Side-chain replacements in a minibinder against EspC

A phenylalanine set in a loop was the landmark of a mostly helical site on EspC, an excreted type VII (ESX) virulence factor from Rhodococcus. The designs below were variants of a 76-residue minibinder with three helices. All structures and effects on binding were computed, and none was measured.

Target sequence: MADTIRADIDELLSLSKDFQGIAGRIGRIDTRSISVGAAEGFPGGAAVVEALAAVESASQRAVSLLADRAWSTSDTIDRVAADYENTDEYFAAGLAQAVPE

Starting binder: SRLRLLRRIREELERAAFILELPEDPVPLLRRAARTLSPDEVAARLRRHAERFDRTVEPLARSWDEELDGVPEPPR

Backbone model:
Amino acid sequence: MADTIRADIDELLSLSKDFQGIAGRIGRIDTRSISVGAAEGFPGGAAVVEALAAVESASQRAVSLLADRAWSTSDTIDRVAADYENTDEYFAAGLAQAVPE
Amino acid sequence: SRLRLLRRIREELERAAFILELPEDPVPLLRRAARTLSPDEVAARLRRHAERFDRTVEPLARSWDEELDGVPEPPR
Repeated sequence: MADTIRADIDELLSLSKDFQGIAGRIGRIDTRSISVGAAEGFPGGAAVVEALAAVESASQRAVSLLADRAWSTSDTIDRVAADYENTDEYFAAGLAQAVPE
Repeated sequence: SRLRLLRRIREELERAAFILELPEDPVPLLRRAARTLSPDEVAARLRRHAERFDRTVEPLARSWDEELDGVPEPPR
């Protein structure tokens, strides 16, 4: 039972690291290439330029939201794992006090 | 179990990242289409593309918030 709980905690911490890696990967996505394309003479005048700016803005919002959520997920997992470790130690300590020899 | 749920959330996040990382920059495809489409038609397609990002990401973020609320206890 304790070994199974420890294995679950270890996997939670591994998942937290995975979420951190993915968050960093998403946060490095370059959405500005859309605007550079517009600056390099996309045909179609002001309407197309405005629409490309909308695509870049929507892409940046998506990147920021997903990266933030992935970081938040990592933080939540870390707190759950820490709480579980503290609860396991507290339970073991409380049990040792409650059981007379 | 909670671990299986978190693995599924990770997979969904990886798919979302993959979609966002794809060099499916619409600009090259729309440059080719602009040879046959009017500027207003090109702009309309670009705006629909922008709207698709919002429609894709917002439901994922809401789903994750609900699933995160359900993660606080390790299995068993």

That landmark was target Phe42. Below, EspC residues are identified as the target's, and all others belong to the binder. Each design was made from, and compared with, the best one so far, called the parent.

Design 1. P26Y, in helix 2, was predicted to boost binding and was carried forward. The starting binder could not be placed reliably on EspC, whereas this one settled into a pose with Tyr26 just grazing target Val55. So light a contact hardly explained the gain. Removing a proline may have changed how the beginning of helix 2 was presented.

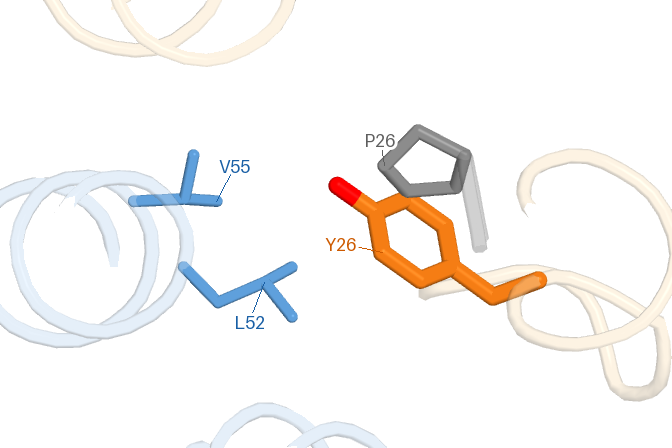
P26Y near target Leu52 and Val55, with the old binder laid onto the new pose, the old side chain gray, the new one orange and target residues blue. Only one of the repeated predictions is pictured each time, with dashes for its possible hydrogen bonds; some don't hold up in repeat predictions, and the text doesn't count them.

Design 2. L13A in helix 1 and F53V in helix 3 gave a better predicted binder, the new parent. Leu13 had lain against target Phe19, Ile22, Leu66 and Ala70, of which alanine kept only Ile22. Val53 covered target Ala58, as the phenylalanine had. Elsewhere, Pro23 reached target Ile34 and Trp64 reached target Ala70. Smaller side chains may have let the helices settle differently, but neither replacement could be credited alone.

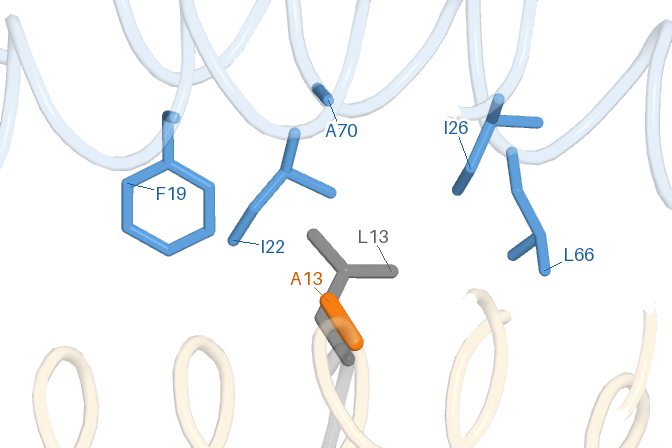
L13A among target Phe19, Ile22, Ile26, Leu66 and Ala70.

Design 3. R10K and A16L in helix 1, V53T in helix 3 and P75A in the tail were predicted to diminish binding. Lys10 preserved the salt bridge to target Asp18 but lost arginine's contact with target Leu15. Leu16 sat more fully against target Leu66, Thr53 brought a hydroxyl to the nonpolar contact with target Ala58, and Ala75 gave up a faint touch on target Thr87. The costs at positions 10 and 53 plausibly outweighed the added packing.

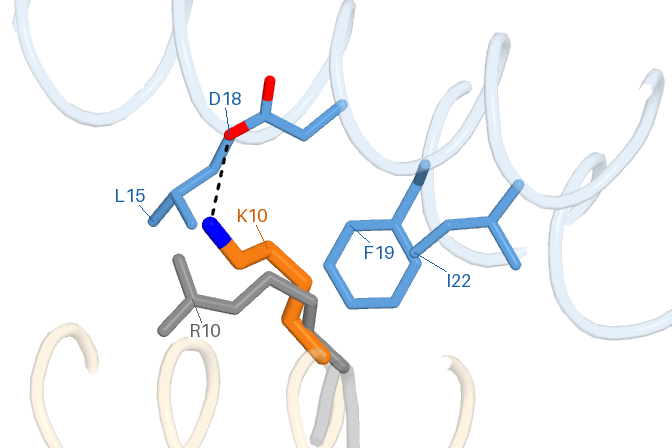
R10K beside target Leu15, Asp18, Phe19 and Ile22.

Design 4. L3E, near the start of helix 1, made a far poorer predicted binder. Leu3 had rested against target Asp8, Glu11 and Leu12, and with glutamate there the binder had no reliable placement. The replacement removed a hydrophobic partner for the target's leucine and put a negative charge beside its acidic side chains, a likely double penalty.

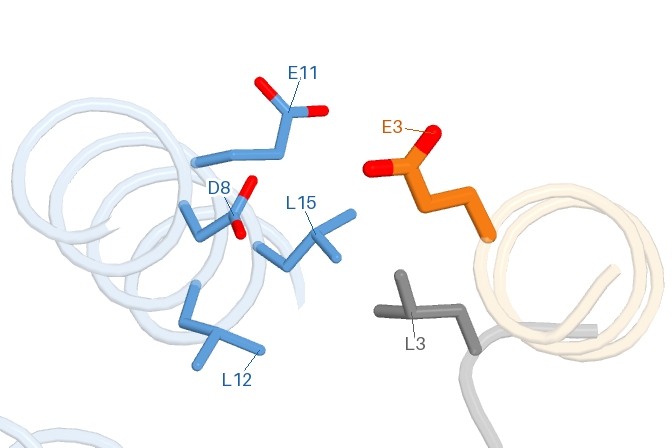
L3E with target Asp8, Glu11, Leu12 and Leu15.

Design 5. E21R in helix 1, with A43D, L46I and L60M in helix 3, was predicted to diminish binding. Reversing the charge at position 21 broke its salt bridge to target Arg25, although Glu14 picked up that partner. Ala43 had fitted against target Ala47 and Val48, whereas aspartate only brushed target Ala47 and Ala51. Ile46 retained leucine's partners, but Met60 let go of target Leu66. Any of these losses could have contributed.

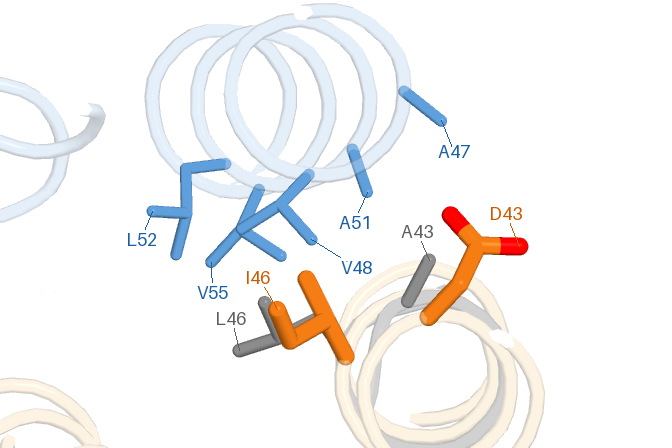
L46I and A43D facing target Ala47, Val48, Ala51, Leu52 and Val55.

Design 6. E21Q in helix 1, E24D in the following loop, and D40T and A43G in helix 3 were predicted to diminish binding sharply. No trustworthy pose remained, so only the parent's contacts offered clues. Glutamine could not reproduce the salt bridge from Glu21 to target Arg25, and glycine removed the methyl group facing target Ala47 and Val48, perhaps also loosening the helix. Glu24 and Asp40 had made little or no contact.

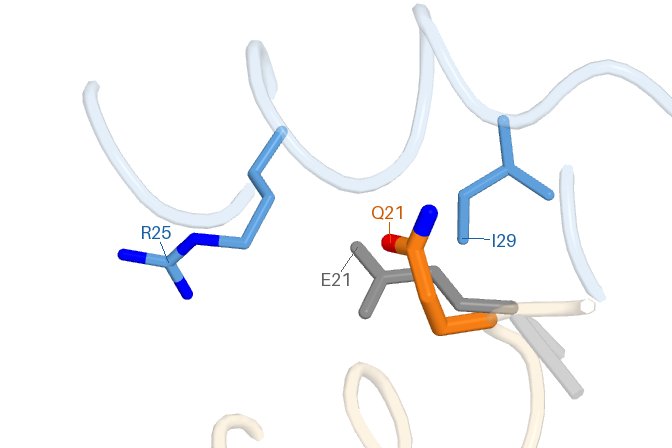
E21Q next to target Arg25 and Ile29.

Design 7. V42L and A43W, both in helix 3, left predicted binding about the same, and the parent stayed. Leu42 kept target Val48 and extended to target Phe42. Trp43 held target Ala47 while trading target Val48 for Ala51. Elsewhere, Glu58 gained a salt bridge to target Arg61, while Ala34 lost target Phe42. Position 43 apparently had room for a large ring, at least alongside Leu42.

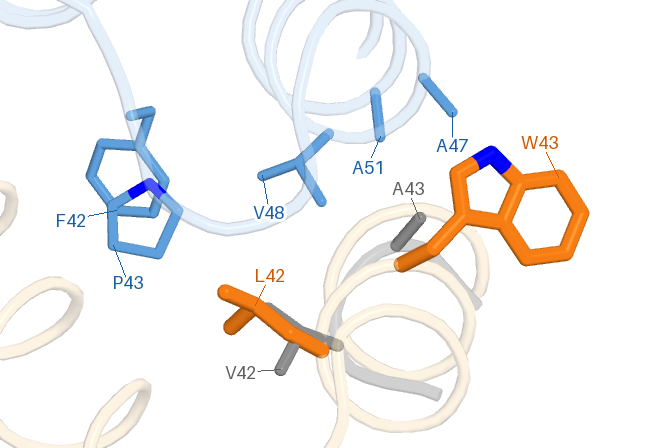
A43W and V42L near target Phe42, Pro43, Ala47, Val48 and Ala51.

Design 8. R7H in helix 1, with L46E, A50W and L60F in helix 3, produced a much poorer predicted binder. His7 made a hydrogen bond to target Glu11 in place of a salt bridge. Leu46 had covered target Ala51, Leu52 and Val55, and glutamate kept only the last. Trp50 left target Ala54 and reached target Ile34 and Ser59, Phe60 stayed on target Leu66, and Ala43 came away from target Ala47 and Val48. A charge on a hydrophobic patch, with new bulk a turn away, may have lifted this end of helix 3.

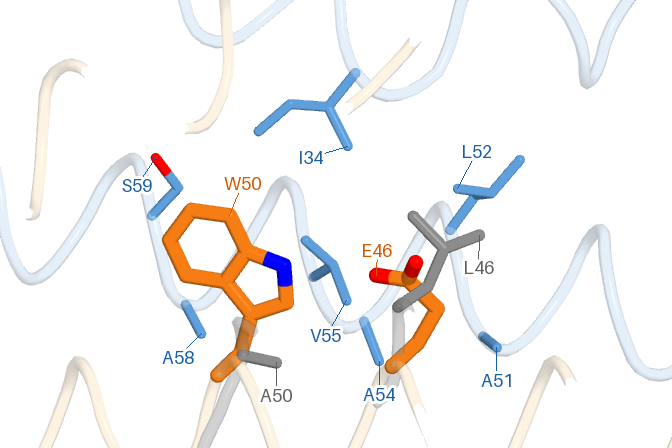
A50W and L46E with target Ile34, Ala51, Leu52, Ala54, Val55 and Ser59.

Design 9. Y26F in helix 2 and V71L in the tail made no appreciable difference to predicted binding and were not kept. Neither ring at position 26 touched the target consistently, and the tyrosine hydroxyl seemed dispensable here. Val71 had skimmed target Thr76 and Val80, whereas leucine settled on the former. New polar contacts from Arg31 to target Glu40 and the backbone of target Gly41 brought no net benefit.

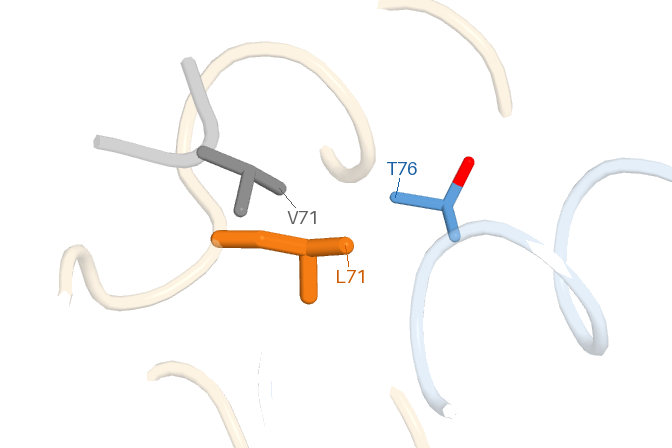
V71L beside target Thr76, with the old binder laid onto the new pose.

Design 10. L22H, in the loop after helix 1, and the reversion Y26P were predicted to diminish binding. Neither position had a persistent target contact before or after, so direct contacts did not explain the result. Farther off, Leu46 gained target Phe42 and Pro74 lost target Tyr84. Taken with design 1, the result suggested a conformational cost of proline, though histidine may have shared the blame.

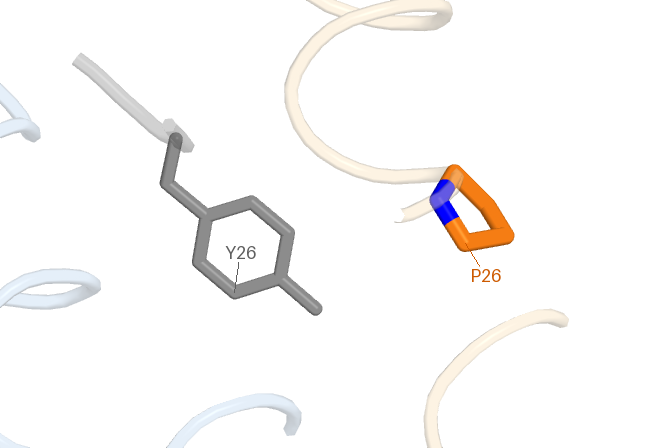
Y26P with the old binder laid onto the new pose and no target residue near enough to draw.

Design 11. A13L in helix 1, V53I and A61G in helix 3, and P75L in the tail were predicted to boost binding, and all were carried forward. The restored Leu13 regained target Phe19 and Leu66. Ile53 remained on target Ala58, and position 61 still only grazed target Leu65. Where proline had brushed target Thr87, Leu75 nestled against target Asp8, Leu12 and Tyr84. Leu6 also gained target Phe19, and Leu30 target Leu52. Broader hydrophobic coverage was the likely benefit, and the earlier gain need not have come from Ala13.

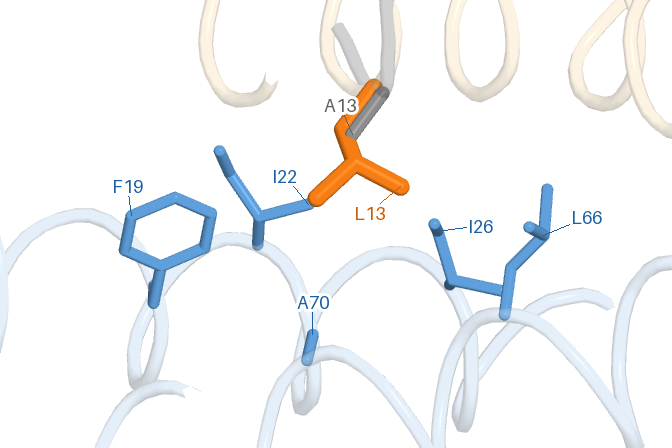
A13L among target Phe19, Ile22, Ile26, Leu66 and Ala70.

Design 12. With I9L in helix 1 and D54P in helix 3, the design was a poorer predicted binder. Leu9 met target Phe19 as isoleucine had, although Leu6 lost that ring. Pro54 abolished the salt bridge to target Arg61 and removed a backbone hydrogen-bond donor in mid-helix, making it the likelier culprit.

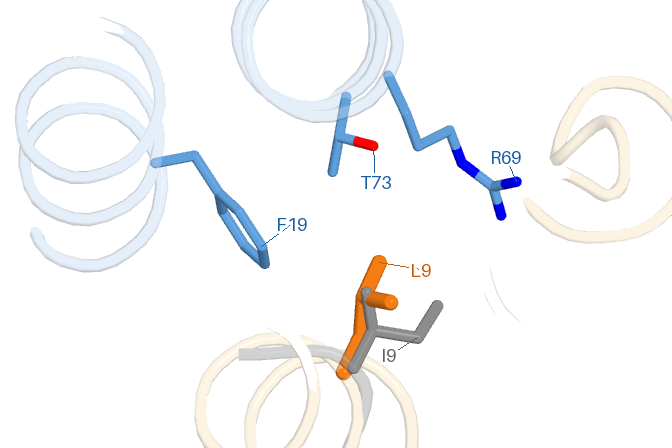
I9L near target Phe19, Arg69 and Thr73.

Design 13. I53M alone, in helix 3, was predicted to diminish binding. Methionine kept target Ala58 and stretched to target Ser59, which Leu20 no longer touched. The longer side chain may have crowded its neighbors. That reading fitted the presence of compact valine and isoleucine in the improved designs after Phe53 was replaced.

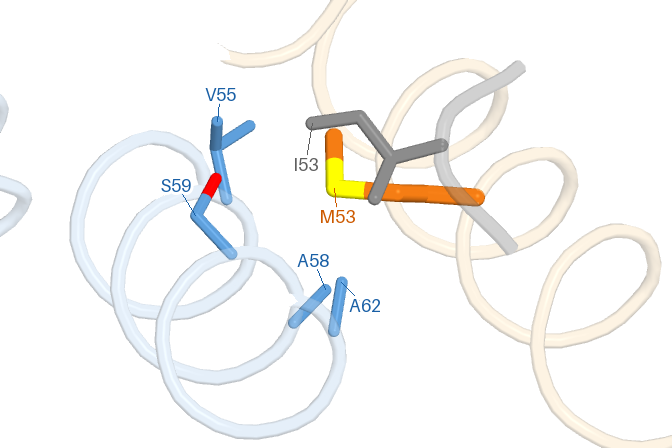
I53M facing target Val55, Ala58, Ser59 and Ala62.

Design 14. A17Y in helix 1, V27Y in helix 2, and L46W and W64Q in helix 3 yielded a poorer predicted binder. Tyr17 added target Ile29, while nearby Glu21 lost its salt bridge to target Arg25. Position 27 moved from target Gly37 and Phe42 to target Ile34 and Ala38. Trp46 touched the same residues as leucine, but Leu30 lost target Leu52. Gln64 added a hydrogen bond to target Arg69. The new rings seemed to displace useful contacts.

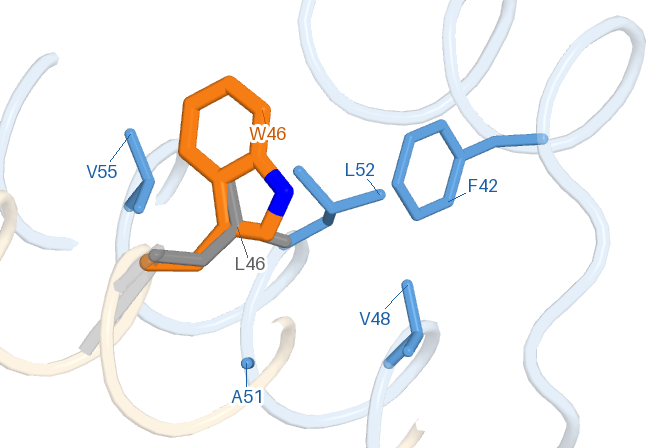
L46W with target Phe42, Val48, Ala51, Leu52 and Val55.

Design 15. W64L in helix 3 and L75M in the tail made a better predicted binder, which became the parent. Both positions kept their partners: target Arg69 for Leu64, and target Asp8, Leu12 and Tyr84 for Met75. Leu68 now lay against target Arg69, Ser72 and Thr73, although Leu6 lost target Phe19 and Arg76 its packing against target Asp8. Removing the tryptophan may have let the end of helix 3 approach more closely, but the replacements were not tested apart.

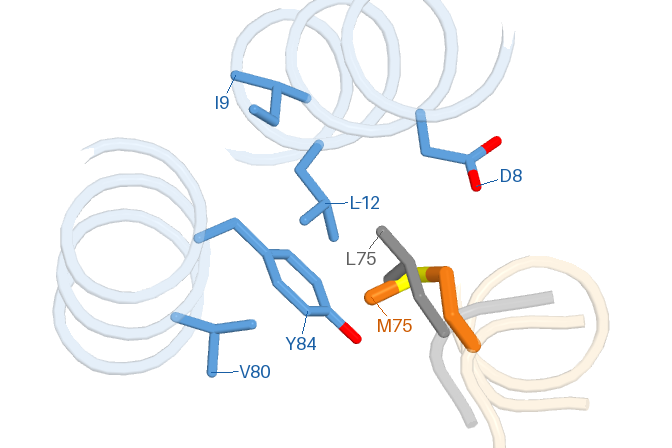
L75M among target Asp8, Ile9, Leu12, Val80 and Tyr84.

Design 16. I9L in helix 1 and L30S in helix 2 were predicted to diminish binding. Leu9 again kept target Phe19. Leu30 had spanned target Phe42 and Leu52, but the small, polar serine reached only the phenylalanine. Leu68 also lost its new contacts. Thinner hydrophobic packing was a reasonable explanation, though I9L, shared with design 12, could not be cleared.

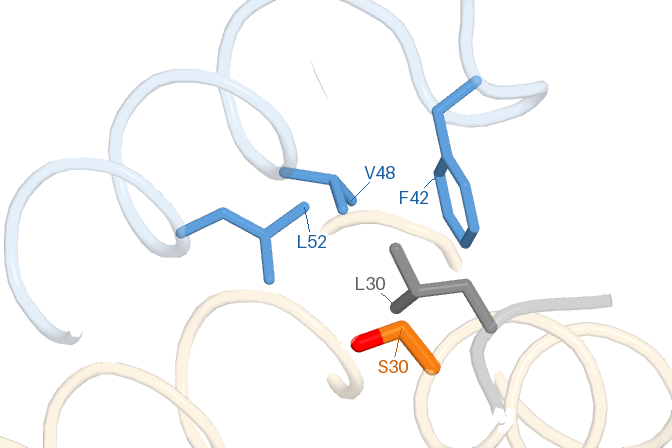
L30S beside target Phe42, Val48 and Leu52.

Design 17. R7K and L20I in helix 1, Y26R in helix 2 and L68F in helix 3 gave a poorer predicted binder. Lys7 maintained the salt bridge to target Glu11, and Ile20 kept leucine's partners. In this parent Tyr26 lay against target Ile34, Leu52 and Val55, a nonpolar surface that arginine failed to engage. Phe68 shifted from target Arg69, Ser72 and Thr73 to target Thr76. Positions 26 and 68 were therefore the more probable causes.

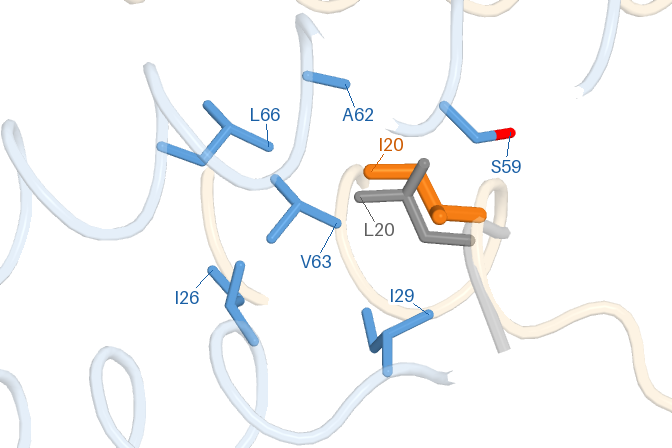
L20I near target Ile26, Ile29, Ser59, Ala62, Val63 and Leu66.

Design 18. L30Y in helix 2 and A43D in helix 3 were predicted to diminish binding greatly. Tyr30 kept target Phe42 but, like serine, lost target Leu52. Asp43 made only glancing contact with target Ala47, Val48 and Ala51, and Leu68 slipped from its partners to target Thr76. An ill-fitting ring and a carboxylate against a nonpolar surface may together have shifted the binder.

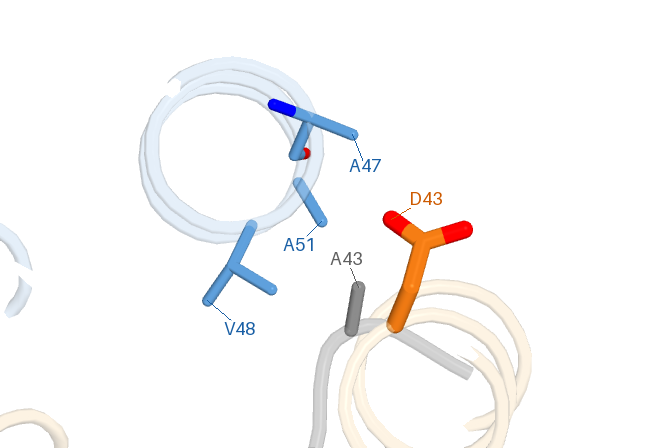
A43D facing target Ala47, Val48 and Ala51.

Design 15 was the best overall, a far better predicted binder than the start, with a confidently modelled interface. It carried P26Y, F53I, A61G, W64L and P75M, with position 13 back at leucine.

Final binder: SRLRLLRRIREELERAAFILELPEDYVPLLRRAARTLSPDEVAARLRRHAERIDRTVEPLGRSLDEELDGVPEPMR

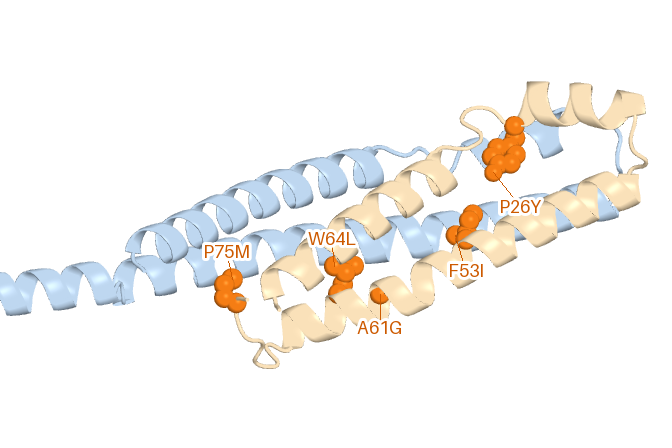
The final complex, with the target pale blue, the binder pale orange and side chains that differ from the start as orange spheres.

The predictions favored a long hydrophobic face built mostly from aliphatic side chains. On helix 1, that meant Leu3 against target Leu12, Ile9 and Leu13 against target Phe19, and Leu20 against target Ile29 and Ala62. Around target Phe42, Val48, Leu52 and Val55, they favored leucines at 30 and 46, a nonpolar side chain at 43 and an aromatic one at 26. Farther along came a compact, branched hydrophobe at 53, leucines at 60, 64 and 68, and leucine or methionine at 75 to reach target Leu12 and Tyr84.

Complementary charges bordered that face in the model: Arg7, Arg10, Arg47 and Arg76 paired with target Glu11, Asp18, Glu50 and Asp8, and Glu21, Asp54 and Asp65 with target Arg25, Arg61 and Arg69. In single replacements, the predictions argued against glutamate at 3, proline at 26 and methionine at 53. Less directly, in combined replacements, they disfavored acids at 43 and 46, loss of the acid at 21, proline in the middle of helix 3, and large rings that displaced neighboring contacts.